# Substitutions in a minibinder against a single-stranded DNA-binding protein

The target is a single-stranded DNA-binding protein from Clostridiaceae.

Target sequence: MNKVIMVGRITKDSELIQLEGSTRSVIKFVLAVNRRFSKKNEERDADFISVVYWSNYGDKIQPYLLKGKLIGISGKITTRSYTGADGSKKYITEVEADNIQFLENKKENLVQENVM

Starting minibinder: SDDLYEDYRFILRIVENFRRLIEEYLEGGDEDEEYLEYLIEAYKVFSEIAIEAEADAEAEAAN

Predicted complex (target, then binder):
């Protein structure tokens, strides 16, 4: 069983990568997931999670996955390895999304302004 | 193939997601016209993608 569920904000506009010779593309972004609060005034930290989503419609989806968007993600953890230039084995860990949920965020600026 | 039907089902969930956001907005009595326009446009865009994705999955299955 390999399942991940998280809520976070997109840290930078998502990247669209079109595969040569294919109708498939991948959308890549980093999700900032806040760690739970402490009762004390501890500095709030975030985990930065690499997310990928494979689609034949990535060019149409990518404009909705921009910096600051609050989303829910479910998917699975995947790992890949490759040999680095120094001959060492390197590992990449990503969440491969199978569901994206857009969460309420009236207007990114308006919601933030109303809170302030 | 399974990939195309997975794409279709993924997009359908987004369509339902935006429909629900629109319903919640209308129930809340909010006056943010720009946010509502964004929600409606997103709902329309993803609905069109869902139609395309279903047709693509059906065409592949027929081969």
């Amino acid at each position: 069983m390999n399942k991940v569920i998280m809520v976070g904000r997109i840290t930078k506009d998502s990247e669209l990568i079109q595969l040569e010779g294919s109708t498939r593309s991948v959308i890549k972004f980093v999700l900032a997931v806040n760690r739970r609060f402490s009762k004390k005034n501890e500095e709030r930290d975030a985990d930065f999670i690499s997310v990928v989503y494979w689609s034949n419609y990535g060019d149409k989806i990518q404009p909705y996955l921009l910096k600051g968007k609050l989303i829910g993600i479910s998917g699975k953890i995947t790992t890949r390895s490759y040999t680095g230039a120094d001959g060492s084995k390197k590992y990449i860990t990503e969440v491969e999304a199978d569901n994206i949920q857009f969460l309420e965020n009236k207007k990114e600026n308006l919601v933030q302004e109303n809170v302030m | 193939s399974d990939d195309l039907y997975e794409d279709y089902r993924f997009i359908l969930r987004i369509v339902e997601n935006f429909r629900r956001l629109i319903e919640e907005y209308l129930e809340g009595g909010d006056e943010d016209e720009e946010y509502l326009e964004y929600l409606i446009e997103a709902y329309k865009v993803f609905s069109e993608i869902a139609i395309e994705a279903e047709a693509d999955a059906e065409a592949e299955a027929a081969n």

All structures and changes in binding described here were predicted by computer, and none was measured at the bench.

Design 1. Predicted affinity for the Asp3Glu/Asp7Gln variant went up. On the binder's first helix, Asp3 had only grazed the target's Arg24, whereas the longer Glu3 formed a salt bridge with it. Gln7 gave up a hydrogen bond to the side chain of target Asn56 but kept the one to its backbone, and lay against Ser55, Asn56 and Tyr57. Extra reach plausibly helped, and this became the working design.

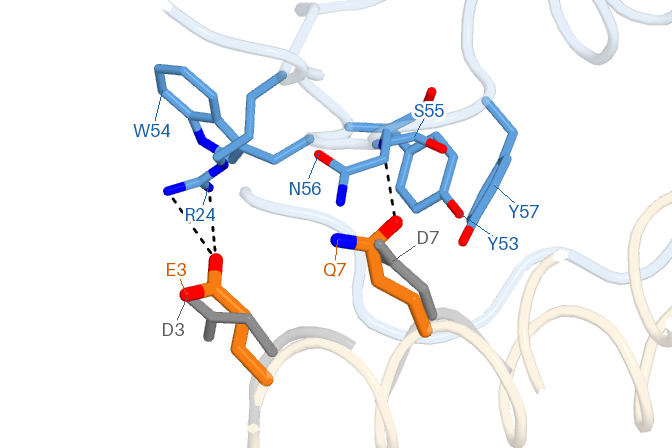
Asp3Glu and Asp7Gln near target Arg24, Ser55, Asn56 and Tyr57, with old side chains gray, new ones orange and target residues blue. Only one of the repeated predictions is pictured each time, with dashes for its possible hydrogen bonds; the text follows the consensus of the predictions, so the two can differ.

Design 2. With Asn17Arg/Glu52Phe, modelled affinity fell far below that of the working design, and the binder could not be placed reliably. Asn17 had hydrogen-bonded to the backbone of target Phe102, while Glu52, on the second helix, had formed a salt bridge with target Lys60. Arginine may have been too long for the first role, and phenylalanine could not fill the second. Both were discarded.

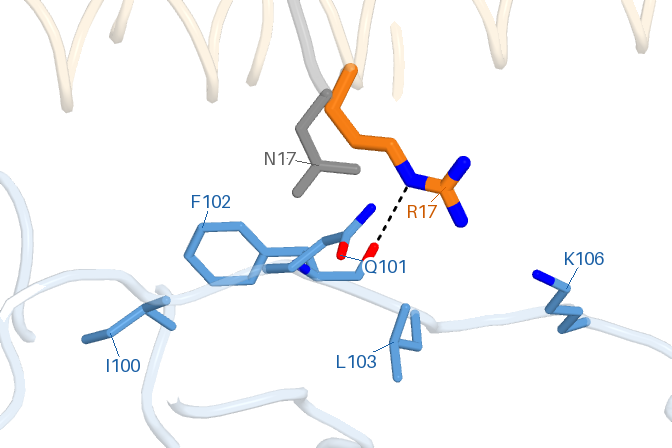
Asn17Arg beside target Gln101, Phe102 and Leu103.

Design 3. Glu34Lys/Tyr38Phe/Phe46Ile brought a large predicted loss in complex formation and was dropped. No dependable bound structure emerged, leaving only the old contacts as clues. Glu34 had touched target Leu110, Tyr38 had hydrogen-bonded to target Lys69, and Phe46 had rested on target Ile61 and Tyr64. Losing the tyrosine hydroxyl or the broad ring at 46 could have contributed.

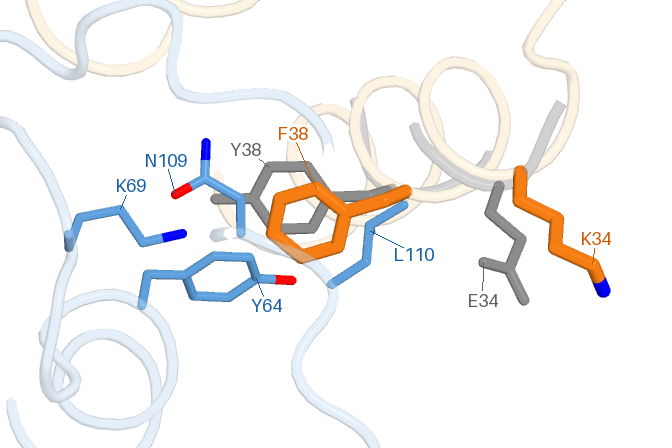
Tyr38Phe and Glu34Lys, overlaid on the earlier pose, near target Tyr64, Lys69 and Leu110.

Design 4. Arg13Leu/Ala42Phe left expected affinity greatly diminished, so the working design stood. Leu13 could not reproduce the arginine's hydrogen bonds to target Asn99 and the Asp98 backbone. Phe42 reached target Phe102 as well as Tyr64, but binder Asn17 and Tyr38 lost their packing against those respective rings. The bulky newcomer may have crowded its neighbors.

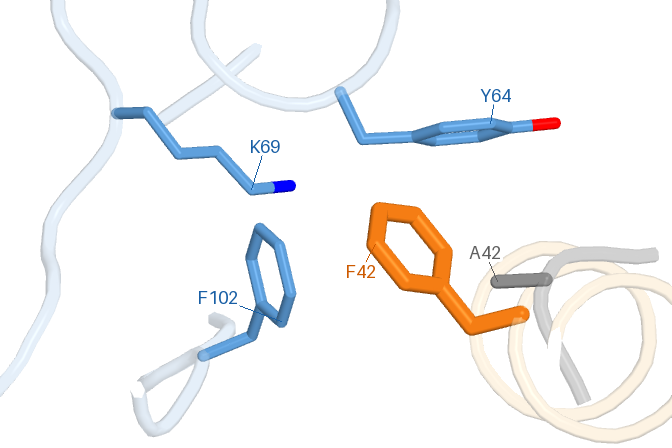
Ala42Phe among target Tyr64, Lys69 and Phe102.

Design 5. Predicted affinity rose for Gln7Glu/Phe10His. Glu7 added hydrogen bonds to target Ser55 and Asn56 while holding on to the Asn56 backbone. His10 kept most of the phenylalanine's packing and hydrogen-bonded to target Tyr53 and Asn99. These polar contacts apparently outweighed the loss of binder Arg13's hydrogen bonds, and the pair joined the working design.

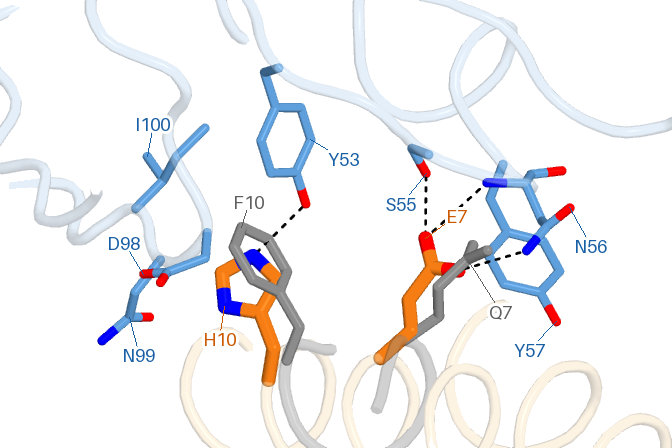
Phe10His and Gln7Glu against target Tyr53, Ser55, Asn56 and Asn99.

Design 6. Asp30Glu/Glu58Ile neither raised nor lowered computed affinity appreciably, and was not kept. Neither position had been in steady contact with the target. Glu30, in the binder's loop, came near the like-charged target Glu104, while Ile58 stayed clear of the interface. Binder Arg13 regained its hydrogen bond to target Asn99, to no evident benefit.

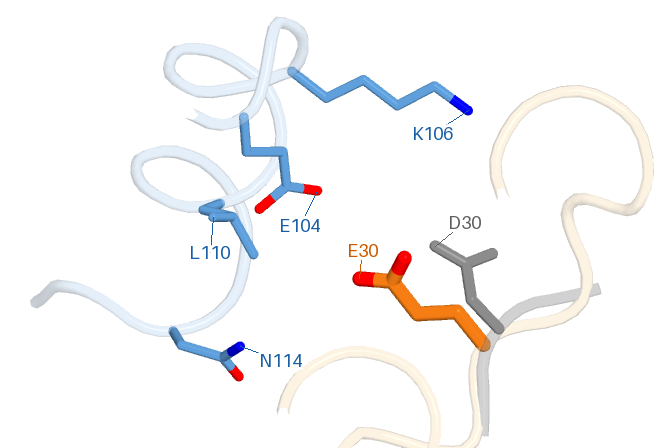
Asp30Glu near target Glu104 and Lys106.

Design 7. For Ile14Gln/Ala53Glu, the modelled consequence was a steep loss of binding, with no trustworthy placement on the target. Ile14 had leaned on target Phe102, and Ala53 on target Tyr57. Both substitutions put polar groups where nonpolar side chains had met aromatic rings, a likely cost in shed water. Neither was retained.

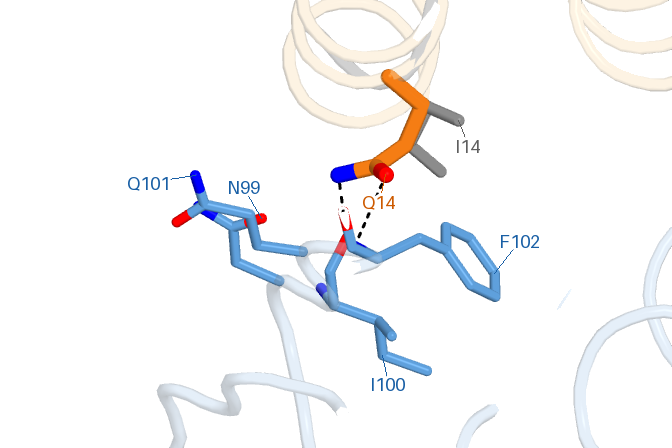
Ile14Gln beside target Ile100 and Phe102.

Design 8. Under Ile14Ala/Ala42Ser, predicted affinity was sharply reduced and the binding arrangement became uncertain. Alanine at 14 would offer target Phe102 much less surface, and serine at 42 would bring a hydroxyl up to target Tyr64. Either might have weakened the hydrophobic contact, and the working design stayed as it was.

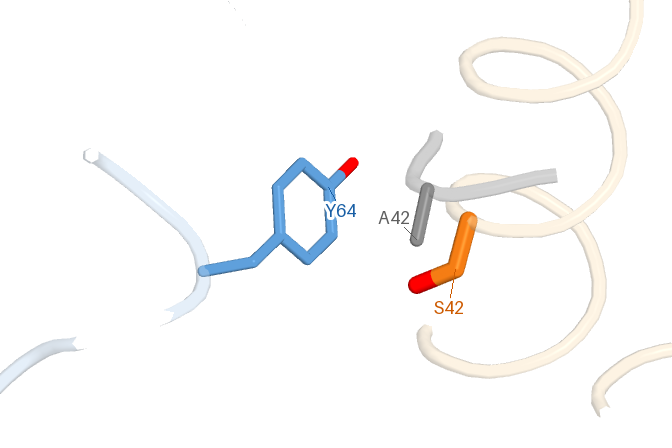
Ala42Ser next to target Tyr64.

Design 9. Expected affinity for Glu3Gln/Glu7Asn/Phe46Ile dropped steeply, and the variant, lacking a credible complex, was set aside. Gln3 had no charge to pair with target Arg24, and the shorter Asn7 may have missed Glu7's hydrogen bonds around target Ser55 and Asn56. Phe46 had by now been touching target Phe102 along with Ile61 and Tyr64, so several contacts were at stake together.

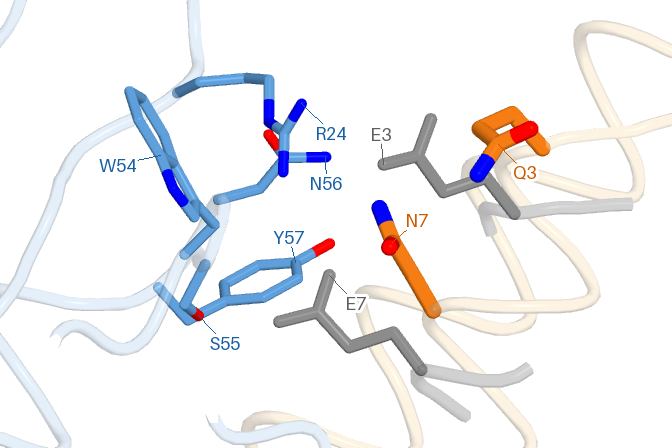
Glu7Asn and Glu3Gln near target Arg24, Ser55 and Asn56.

Design 10. Relative to the working design, Phe46Leu/Ala53Gly lowered modelled affinity greatly and left the binder's position unresolved. Leucine, like isoleucine before it, may have been too small to span target Ile61, Tyr64 and Phe102. Glycine removed the methyl that had met target Tyr57, and it also tends to loosen helices. The pair was rejected.

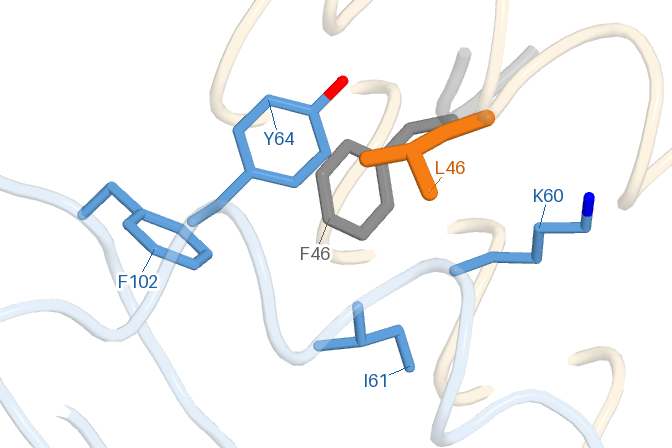
Phe46Leu among target Ile61, Tyr64 and Phe102.

Design 11. His10Phe/Ile14Leu/Ile49Leu produced a predicted gain in binding and became the working design. The restored Phe10 traded histidine's hydrogen bonds for packing across target Tyr53, Asp98, Asn99 and Ile100. Binder Glu7 took over hydrogen bonding to Tyr53, and binder Leu4 met target Asn56. The new leucines kept their predecessors' target partners, Phe102 for position 14 and Tyr57 and Lys60 for 49. Leucine's greater liking for helices may have helped, though no substitution was isolated. The gain came despite binder Glu52 losing its salt bridge to Lys60.

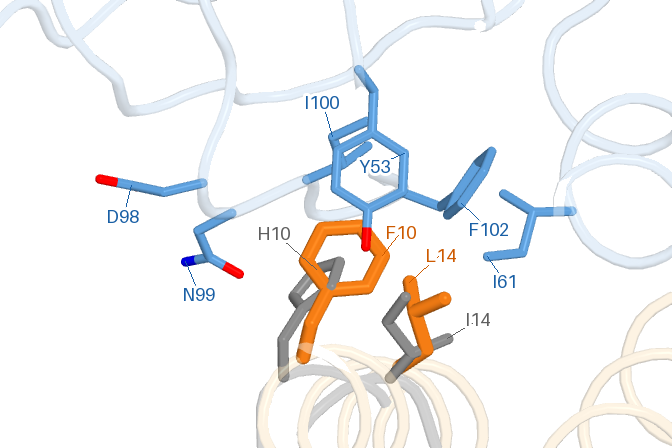
His10Phe and Ile14Leu against target Tyr53, Asn99, Ile100 and Phe102.

Design 12. Glu7Phe/Ala42Glu cut computed affinity severely, gave no convincing bound pose and was discarded. A phenyl ring could make none of Glu7's hydrogen bonds to target Tyr53, Ser55 and Asn56. Glu42, meanwhile, would have pressed a charge against target Tyr64, where only a methyl had been.

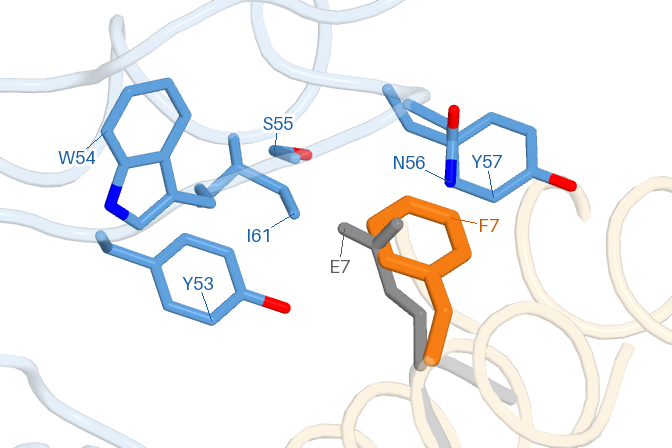
Glu7Phe, superposed on the earlier pose, near target Tyr53, Ser55, Asn56 and Tyr57.

Design 13. Predicted affinity for Phe10Leu/Asp32Trp/Tyr35Ile went down a long way, with the docking left in doubt, and none was kept. Asp32 had made no lasting contact, and Tyr35 had only brushed target Glu104 and Asn105. Suspicion therefore fell mainly on losing the ring at 10, which had covered target Tyr53 and Ile100, although effects on the binder's own fold remained possible.

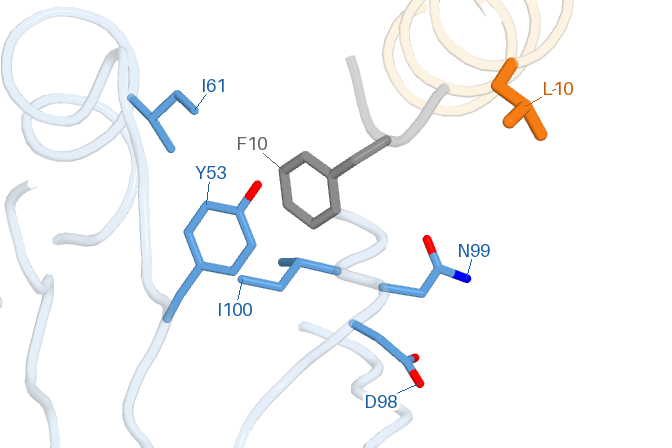
Phe10Leu, laid onto the earlier pose, beside target Tyr53, Asn99 and Ile100.

Design 14. With Asp30Glu/Tyr43His, modelled affinity stayed about level, and the working design was unchanged. Either acid at 30 sat near target Glu104, so any repulsion presumably persisted. Position 43 had no steady target partner before or after. Binder Leu4 slipped off target Asn56 without apparent cost.

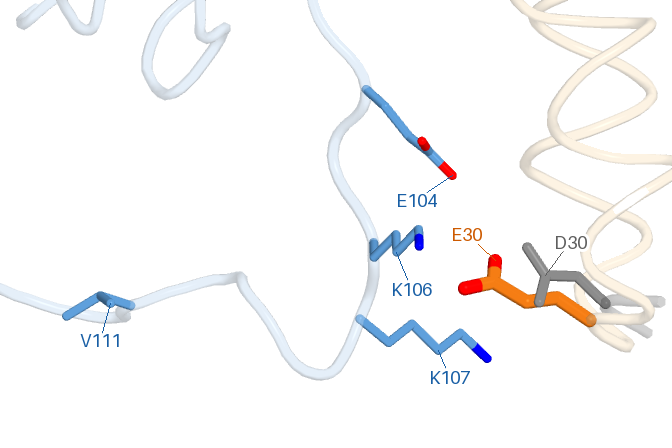
Asp30Glu near target Glu104, Lys106 and Lys107.

Design 15. Glu31Leu/Glu41Lys made no real difference to predicted complex formation and was not adopted. Loop position 31 remained out of contact, and position 41 merely skimmed target Tyr64 whether negative or positive. Both probably lay too far out for their charge to matter.

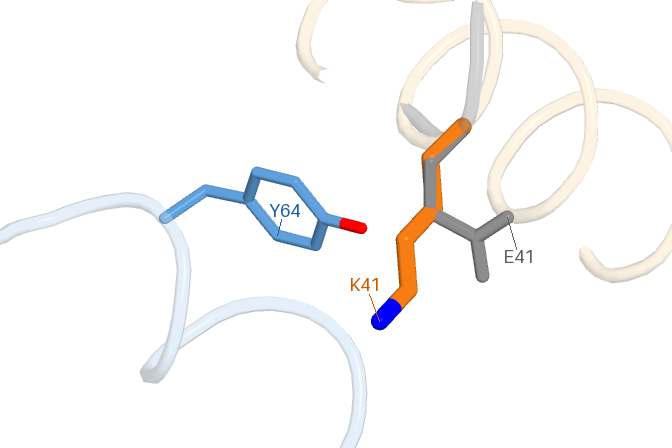
Glu41Lys near target Tyr64.

Design 16. After Phe10Asp/Phe18Leu/Leu49Met, expected affinity was much diminished, and the variant was dropped. Asp10 abandoned the packing on target Tyr53, Asn99 and Ile100, keeping only a faint touch with the like-charged Asp98. Binder Glu7 also lost hold of Tyr53. Leu18 still met target Phe102, and Met49 added target Ile61 to its partners, which made position 10 the likeliest cause.

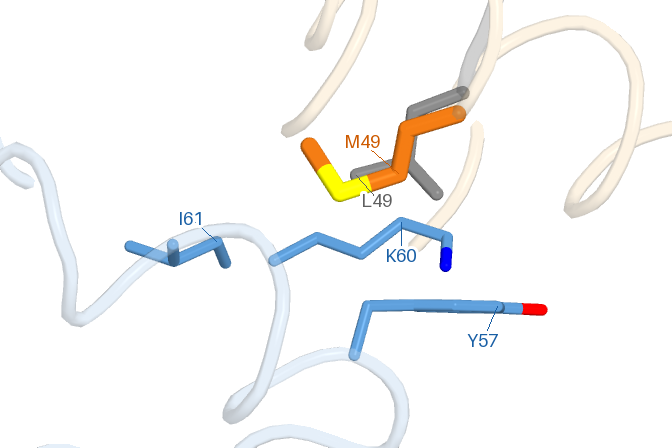
Leu49Met against target Tyr57, Lys60 and Ile61.

Design 17. Predicted affinity for Val45Met/Ala53Lys fell heavily, and no reliable complex was found. Val45 had sat just at the edge of target Tyr64, and Ala53 against target Tyr57. Longer side chains may not have fitted along this face of the second helix, so the working design kept both originals.

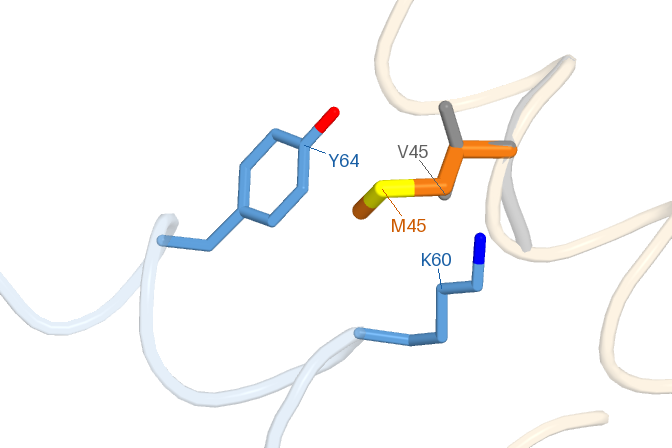
Val45Met, overlaid on the earlier pose, near target Lys60 and Tyr64.

Design 18. Phe18Val/Glu23Arg/Glu31Lys lowered computed affinity and was not carried forward. Val18 no longer reached target Phe102, while positions 23 and 31 stayed away from the target. The lost packing seemed the simplest explanation, and new contacts from binder Phe46 to Phe102 and binder Leu49 to target Ile61 evidently did not compensate.

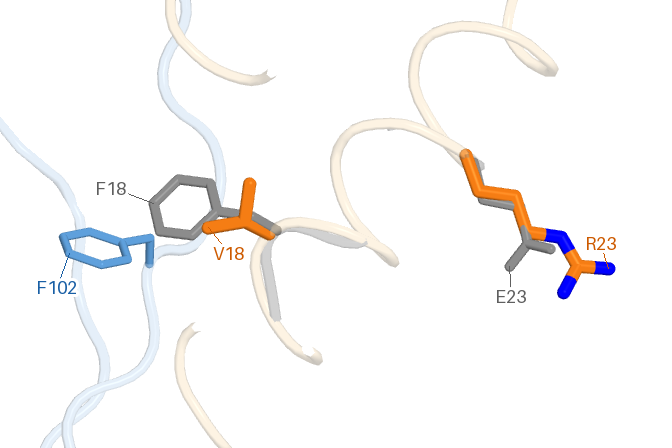
Phe18Val and Glu23Arg, shown with target Phe102.

Design 19. Asp2His/Gly28Ser/Glu41Asp had little predicted effect on binding and was left out. Positions 2 and 28 had no steady target contacts, and Asp41 hardly met target Tyr64, just like the glutamate. Binder Tyr38 lost its hydrogen bond to target Lys69, suggesting that this bond alone mattered little.

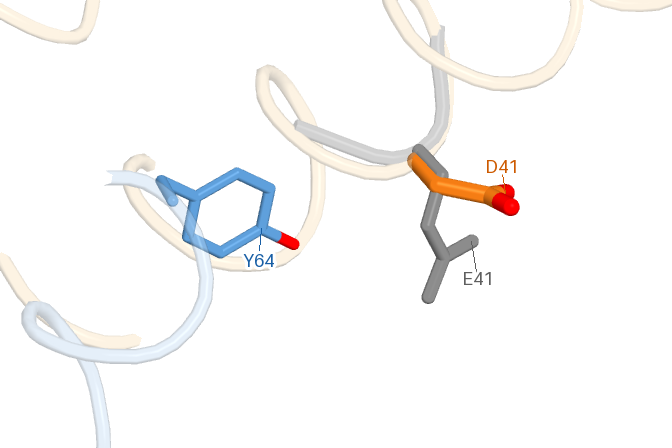
Glu41Asp near target Tyr64.

Design 11 was the best overall, with a confidently modelled interface and far better predicted binding than the start. Its net substitutions were Asp3Glu/Asp7Glu/Ile14Leu/Ile49Leu.

Final minibinder: SDELYEEYRFILRLVENFRRLIEEYLEGGDEDEEYLEYLIEAYKVFSELAIEAEADAEAEAAN

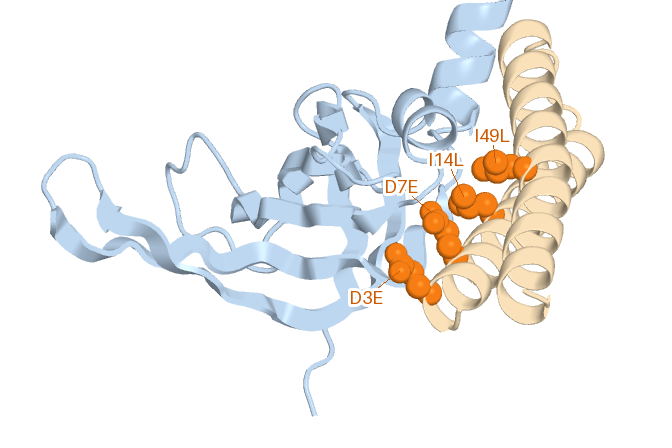
The final complex, with the target pale blue, the binder pale orange and side chains that differ from the start as orange spheres.

On the binder's first helix, the predictions favored glutamate at 3 to reach target Arg24, and glutamate at 7 to hydrogen-bond with target Tyr53, Ser55 and Asn56. They favored a ring at 10 over target Tyr53 and Ile100, and substantial hydrophobic side chains at 14 and 18 against target Phe102. Binder Arg13 and Asn17 added hydrogen bonds to the target's backbone.

On the second helix, they favored Tyr38 and Phe46 around target Tyr64, leucine or isoleucine at 49 against target Tyr57 and Lys60, and alanine at 42 and 53, close to the target's tyrosines.

The changes to avoid, on these predictions, were losing the rings at 10 and 46, shrinking 14 or 18, making 14 polar, and replacing either alanine. Substitutions always came in groups, so each preference remains an inference. Changes at peripheral binder positions such as 2, 28, 30, 41, 43 and 58 offered no predicted gain.